Student: The target is LolB, an outer-membrane lipoprotein from Thiobacillus denitrificans: CATVAPPPQAAIPVPLADAWTLQGRLGVQTERESLSGQIRWQHGGGVDQVLLTSPLGQGVARIVRDPEGVSLELPGQPVRRATDVDTLTRDALGYELPVAGLAWWIQARPDPLREAAVALGDDGRPARIVQDGWTIDYLQYGADARPRKLVVSRAGLEIRLVADSWQSAP

The starting design is a 63-residue minibinder: SDYENLEFENYEEMIRFLKELRREIPGDEEMERIAKEALENYYDFPADDEFVRLFVRFLDRLQ

In silico complex, binder last:
Amino acid sequence: CATVAPPPQAAIPVPLADAWTLQGRLGVQTERESLSGQIRWQHGGGVDQVLLTSPLGQGVARIVRDPEGVSLELPGQPVRRATDVDTLTRDALGYELPVAGLAWWIQARPDPLREAAVALGDDGRPARIVQDGWTIDYLQYGADARPRKLVVSRAGLEIRLVADSWQSAP
Amino acid sequence: SDYENLEFENYEEMIRFLKELRREIPGDEEMERIAKEALENYYDFPADDEFVRLFVRFLDRLQ
């Protein structure tokens, strides 16, 4: 062999999908309160559509992120627009929802545009990612090799996601 | 009690069960205790007491 390749890496990582739909349960612990609800997230074609609902069966927020910016709609309020989703969600919901980073982290990868630290578990899959001041802990992987439970945190904020279903777009 | 180990496959199942149970348990304190357990089990996350009270009122509106 004329070349020396590095040894194969550990277990094959989660497949990367360009488009998908995620449904799950979301827990958010802030300094002031503990919130639970559902998330439905459609990702594809450069667009993120996120619907958050509460256990009371009503919508809490609809977030749309596209190349032109971000909009957020709360029940009974006019749509708000901004260029930065983290600031918009913090102001409107009382906590940051890091949609841009999370789109990568739920696929067990850092956002490739910025530096990150990745720690692998015993199975060769990510156990922890640190990026943009967030820590992502992978508590459980499902039978499809995709994250099933993860915690995204920073000082004063914990976001726990349980993925109930994942569907790659056709 | 009769309502230990409440587990549900999905949100609709949980609501259906708790809505029917509320008809049998008119006392707020007992219903709040049961609802708190159900919510915390289903979401795998703590539920604030104030939120649980709101949730029981939501069940009442479904009657």

How does it sit?

Tutor: It lies across LolB's strands and an adjoining loop. The binder's Tyr11, Phe51, Phe55 and Phe58 gather around that loop, at target Pro55 and Leu56. Binder Tyr42, Tyr43 and Phe45 rest on the strands, while Asp44 pairs with positive charges there. All structures and binding effects here are computed, not measured.

Student: Does the Y11F, F55L variant weaken or strengthen association?

Tutor: It weakens it greatly in the prediction, leaving no reliable pose. Binder Tyr11 loses the hydroxyl that can hydrogen-bond to the backbone of target Pro55 and Gly57, and leucine replaces a ring lying against Pro55 and Leu56. Either mutation could be responsible. The start remains our template, the best design so far.

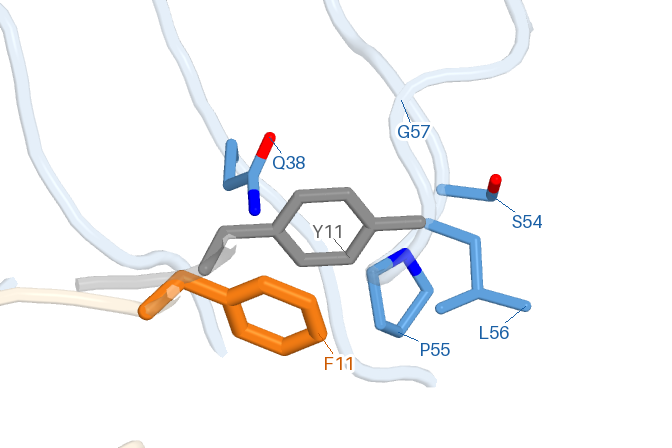
Y11F beside target Pro55 and Gly57, with the old side chain gray, the new one orange and target residues blue. The close-ups each come from a single predicted structure, whose polar contacts are dashed; some don't hold up in repeat predictions, and the text doesn't count them.

Student: How would binding shift with Y11F and F45Y?

Tutor: It would likely weaken sharply, again without a dependable pose. This candidate adds a hydroxyl to the ring covering target Gly27, Val28, Gln29 and Arg160. Both candidates share Y11F, which casts suspicion on it without isolating it.

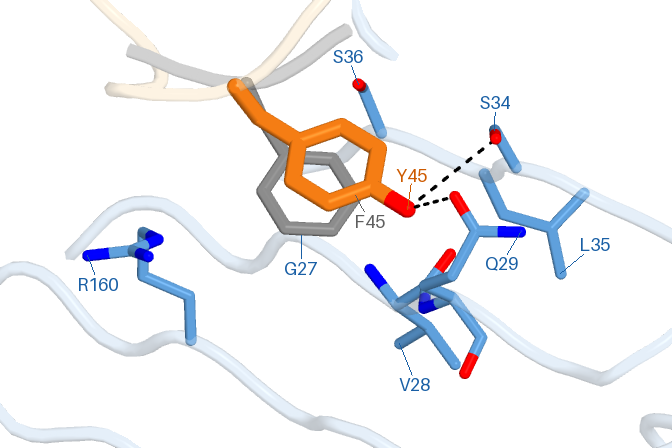
F45Y near target Gly27, Val28, Gln29 and Arg160.

Student: Does F51L improve recognition of the target?

Tutor: Yes, predicted recognition improves, and this becomes the template. In the binder's third helix, Phe51 touches target Pro55 and Leu56, whereas leucine keeps only Pro55. Binder Pro46 and Asp48 also lose their hydrogen bonds to target Ser34. These losses don't explain the gain.

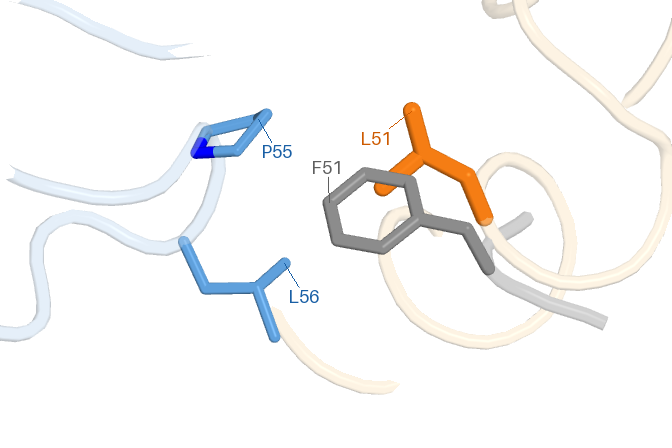
F51L beside target Pro55 and Leu56.

Student: Any binding benefit from Y42F?

Tutor: No predicted benefit, no harm, so the template stays. Either ring in the binder's second helix lies against target Arg25, and the hydrogen bond to that arginine comes from the backbone, needing no hydroxyl.

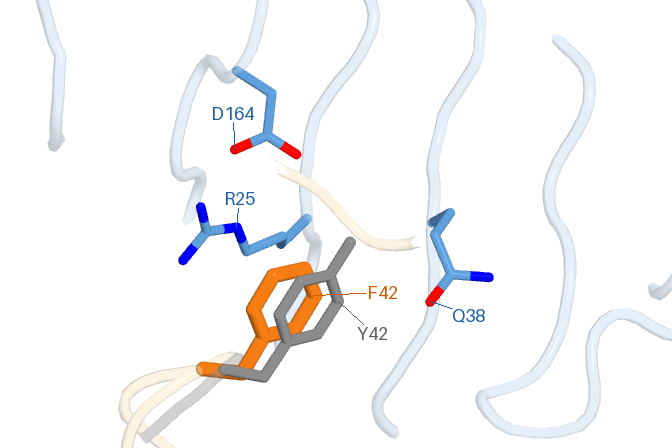
Y42F with target Arg25, Gln38 and Asp164.

Student: Suppose D44L and R61H were present. Would this be a poorer binder?

Tutor: Yes, a far poorer one is predicted, with no trustworthy pose. Binder Asp44 forms salt bridges with target Lys149 and Arg160, while binder Arg61 only grazes target Gln58. A greasy leucine may suit that charged patch badly, but the mutations aren't separated.

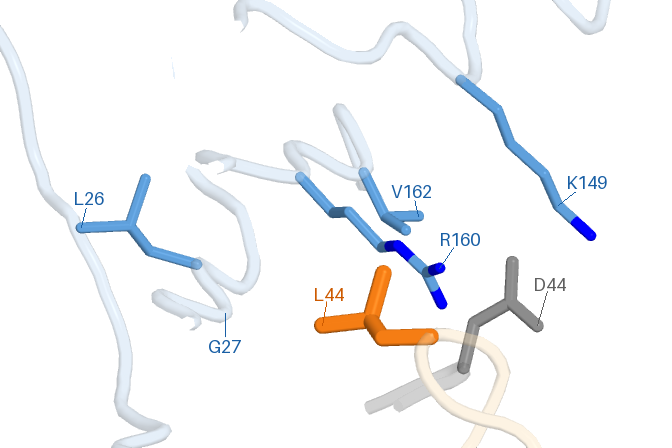
D44L near target Lys149, Arg160 and Val162.

Student: Do L51Y and L54I weaken or strengthen association?

Tutor: Neither, as modelled, so they are left behind. Binder position 51 still meets target Pro55, and position 54 still skims Leu56. Hydrogen bonds to target Ser34 return, perhaps offsetting losses that include the salt bridge to Arg160.

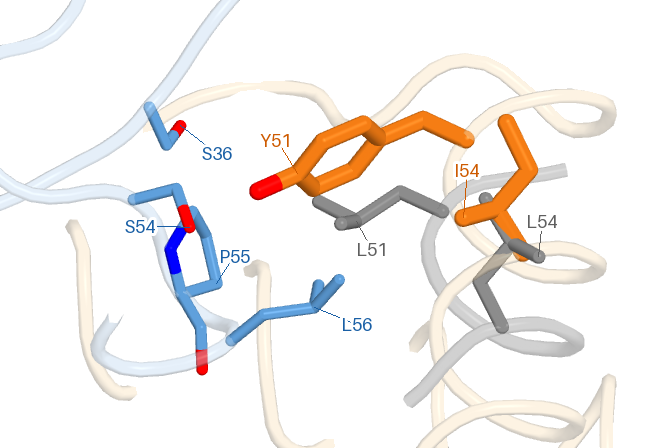
L51Y and L54I near target Pro55 and Leu56.

Student: How would binding shift if the binder took on L54K?

Tutor: It would probably not shift, and the template stands. Leucine and lysine alike only brush target Leu56, suggesting that this third-helix position is peripheral enough to accept a charge.

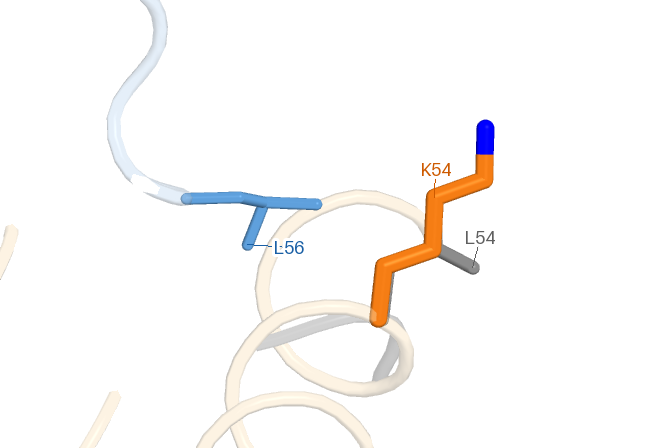
L54K beside target Leu56.

Student: Does E9D confer better recognition?

Tutor: No, predicted recognition is unaffected, and the template is unchanged. The shorter acid in this binder loop remains at the fringe of target Arg25 and just reaches Asp164, making no firm contact.

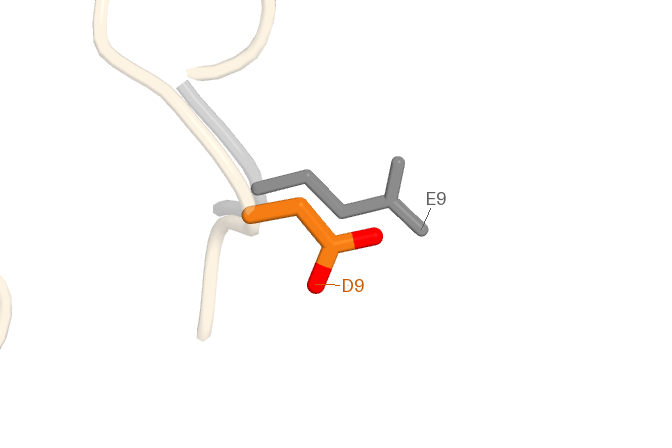
E9D, with no target residue close enough to draw.

Student: Any benefit from E37K with F45V?

Tutor: Yes, a predicted benefit, and both enter the template. Binder position 37, in the second helix, has no steady target contact either way. In the binder's loop, Val45 keeps target Gly27 and Ser34 but gives up Val28, Gln29 and Arg160, while binder Tyr42 gains a hydrogen bond to target Asp164. The smaller residue may let the binder settle better, though the charge reversal could also contribute.

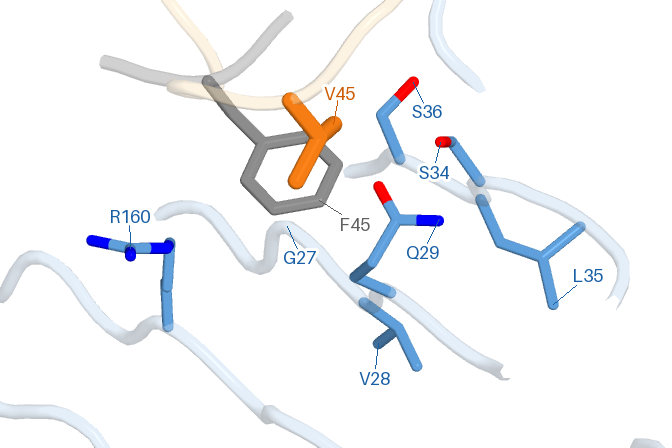
F45V near target Gly27, Gln29, Ser34 and Arg160.

Student: Would E9D with D44Q make it a poorer binder?

Tutor: No, it is predicted to be about as good, and the template stays. Binder Gln44 loses the salt bridge to target Arg160 but still leans against it, while Asp9 stays marginal. The charge at position 44 therefore seems dispensable.

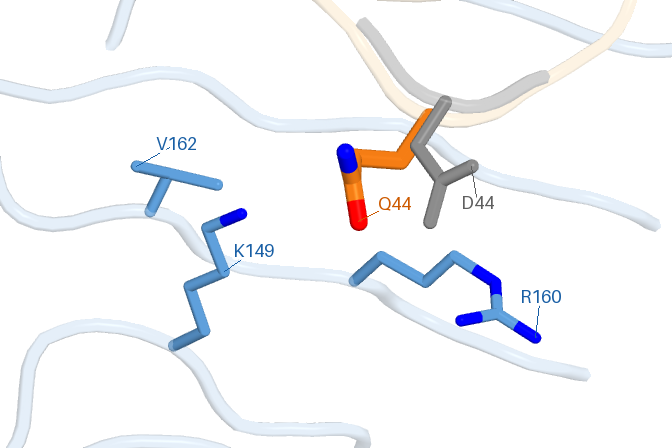
D44Q with target Lys149, Arg160 and Val162.

Student: Does the Y42F, Y43F candidate weaken or strengthen association?

Tutor: It weakens predicted association. Both rings keep most of their packing, but binder position 42 loses its hydrogen bond to target Asp164, and position 43 loses its hold on target Gln38. Since Y42F alone is neutral on an earlier template, Y43F is the likelier cause.

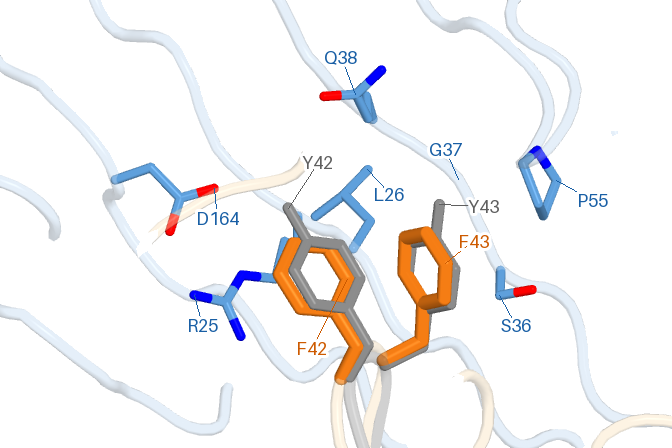
Y43F and Y42F near target Arg25, Gln38 and Asp164.

Student: How would binding shift with E9D and Y42F together?

Tutor: It would probably strengthen slightly, and both are carried forward. Binder Asp9 now makes a backbone hydrogen bond to target Arg25, while binder Phe42 keeps that arginine and loses target Asp164. Each mutation alone is neutral on an earlier template, so neither can claim this small gain.

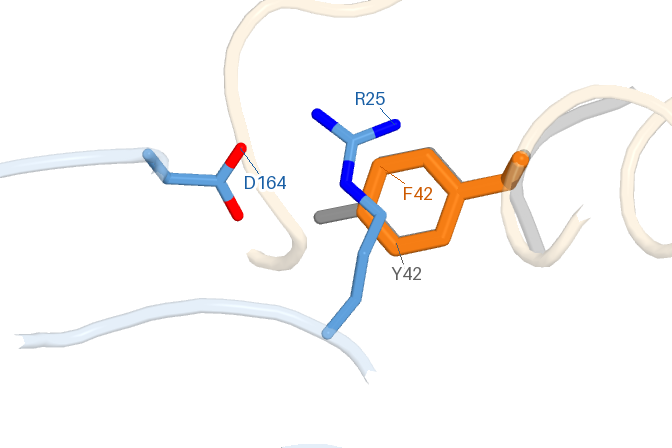
Y42F beside target Arg25 and Asp164.

Student: Do Y11N and L51Y improve recognition?

Tutor: No, predicted recognition worsens greatly, and no convincing pose emerges. Asparagine is probably too short to replace binder Tyr11, which lies against target Gln38 and Pro55 and bonds to the loop's backbone. Tyrosine at binder position 51 is tolerated in an earlier pairing, pointing toward Y11N.

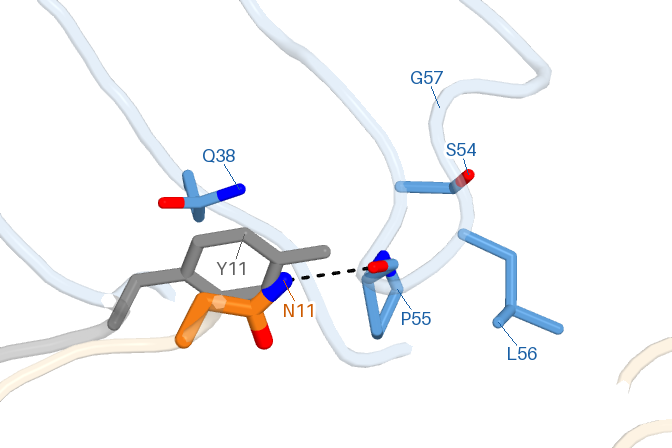
Y11N near target Gln38, Pro55 and Gly57.

Student: Any benefit from P46S with F55W?

Tutor: None, the pair is a predicted liability. Binder Ser46 hydrogen-bonds to target Ser34, which the proline hardly reaches. Binder Trp55 keeps the packing against target Pro55 and Leu56 and adds a bond to Pro55's backbone. The contacts don't explain the decline, though a looser loop or bulkier ring might.

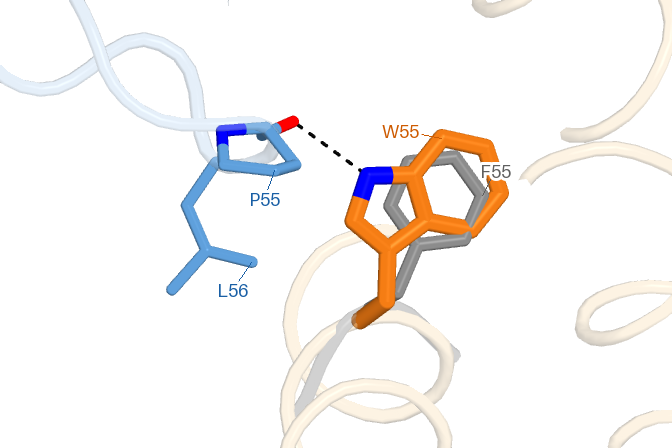
F55W beside target Pro55 and Leu56.

Student: Suppose F8D and L51Q were present. Would binding be poorer?

Tutor: Yes, far poorer in the model. Binder position 8 trades its backbone bond to target Arg25 for a salt bridge with Arg40, and position 51 leaves target Pro55 for the backbone of Ser34. New contacts with target Gln23 and Gln167 suggest that the binder shifts when these hydrophobic residues turn polar.

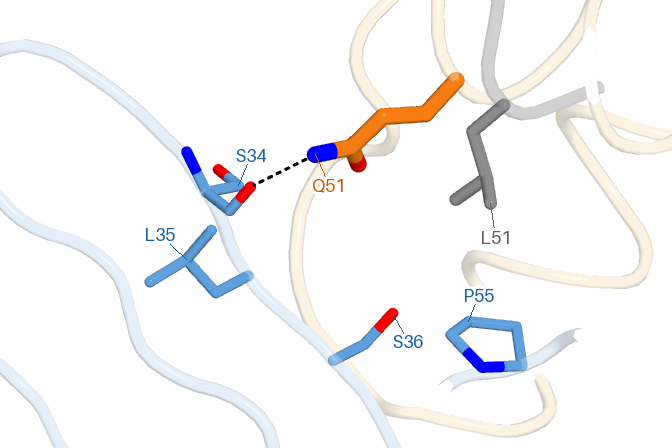
L51Q with target Ser34, Ser36 and Pro55.

Student: Do Y43T and V45H weaken or strengthen association?

Tutor: They are predicted to weaken it severely, leaving the placement uncertain. Threonine probably cannot span target Arg25, Ser36, Gly37, Gln38 and Pro55 as binder Tyr43 does, and histidine may fit poorly where valine meets target Gly27 and Ser34. Their shares are unknown.

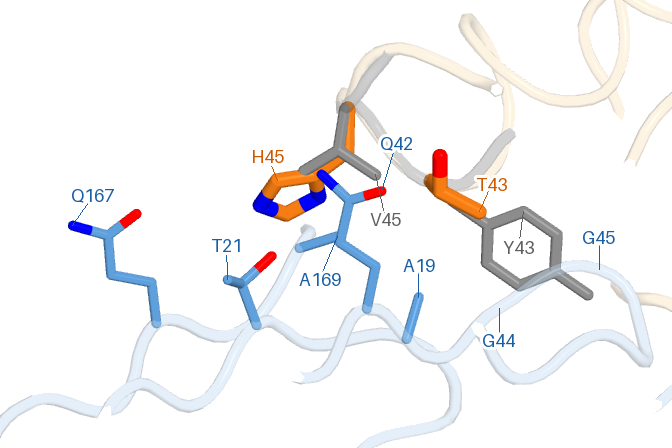
Y43T and V45H, with the old binder laid onto the new pose, near target Thr21, Gln42 and Gln167.

Student: How would binding shift with F42Y?

Tutor: Probably not at all appreciably, so the template keeps Phe42. The restored hydroxyl bonds to target Asp164, while binder Asn10 loses contact with that residue. Either ring seems to serve against target Arg25.

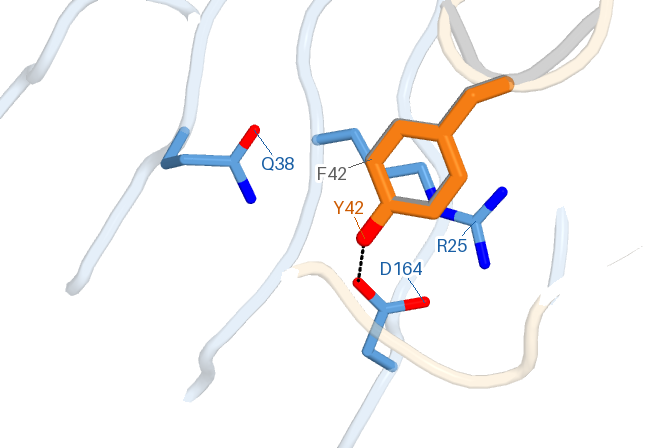
F42Y with target Arg25, Gln38 and Asp164.

Student: Do D44G and L54R confer better recognition?

Tutor: No, predicted recognition is unaffected, and neither is kept. Binder Gly44 replaces the packing and salt bridge at target Arg160 with a backbone hydrogen bond. Binder Arg54 settles against target Leu56, and binder Pro46 bonds to target Ser34, possibly compensating.

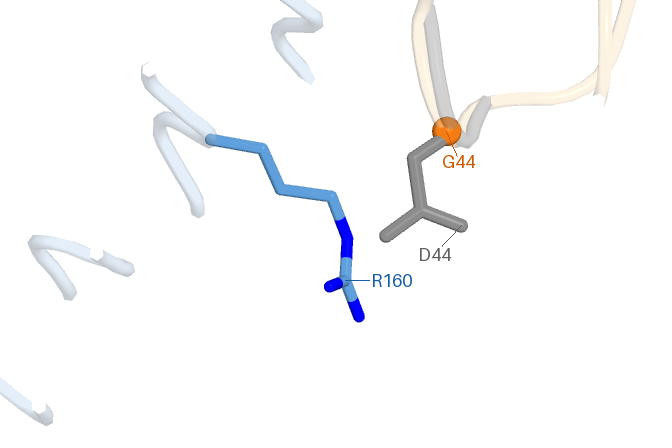
D44G beside target Arg160.

Student: Any benefit from F42Q with D44G?

Tutor: None, binding is expected to weaken. Binder Gln42 adds a hydrogen bond to target Arg25, but binder Phe8 loses its own, and Gly44 scarcely reaches target Arg160. Since D44G is tolerated alongside L54R, the missing ring may be the cause, though this pairing doesn't isolate it.

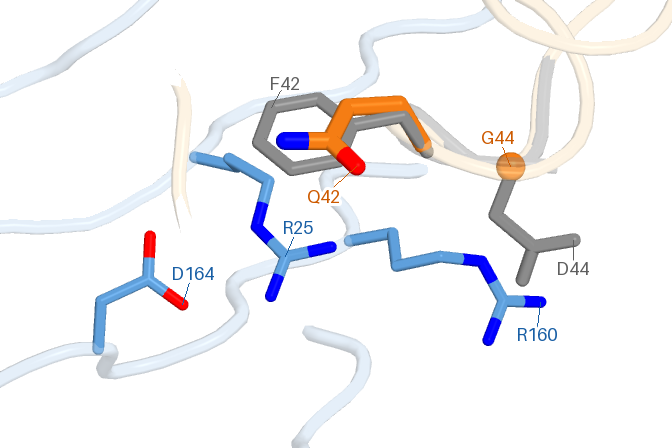
F42Q and D44G near target Arg25, Arg160 and Asp164.

Student: Which candidate comes out best overall?

Tutor: The one carrying E9D, E37K, Y42F, F45V and F51L, predicted to bind far better than the start: SDYENLEFDNYEEMIRFLKELRREIPGDEEMERIAKKALENFYDVPADDELVRLFVRFLDRLQ

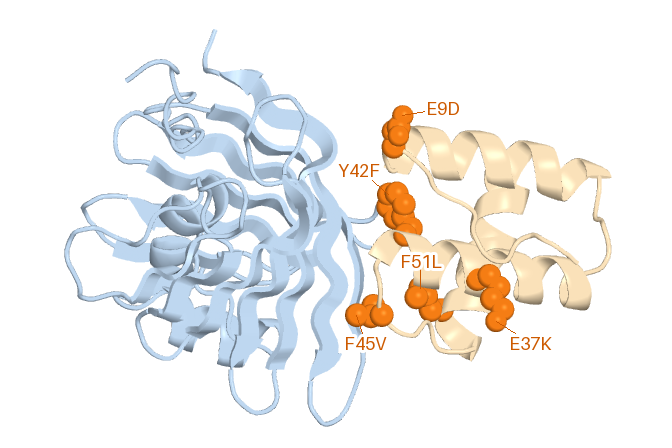
The whole final complex, with the target pale blue, the binder pale orange and side chains that differ from the start as orange spheres.

Student: What does this target want from a binder?

Tutor: At the target's loop, the predictions favor binder Tyr11 bonding to the backbone of Pro55 and Gly57, with the binder's Leu51, Phe55 and Phe58 supplying hydrophobic cover. On the strands, they favor binder Tyr43 reaching target Gln38, and either phenylalanine or tyrosine at position 42 against target Arg25, which the backbone of binder Phe8 and Asp9 also holds. Valine is favored at binder position 45, though its gain comes jointly with Lys37.

Binder position 54 is permissive, and position 44 can do without its charge. The predictions argue against replacing Tyr11 or Tyr43, and against candidates carrying Leu44, Gln42, Asp8 with Gln51, or Ser46 with Trp55, although all these warnings rest on paired mutations. Extra hydrogen bonds alone are a poor guide to better predicted binding.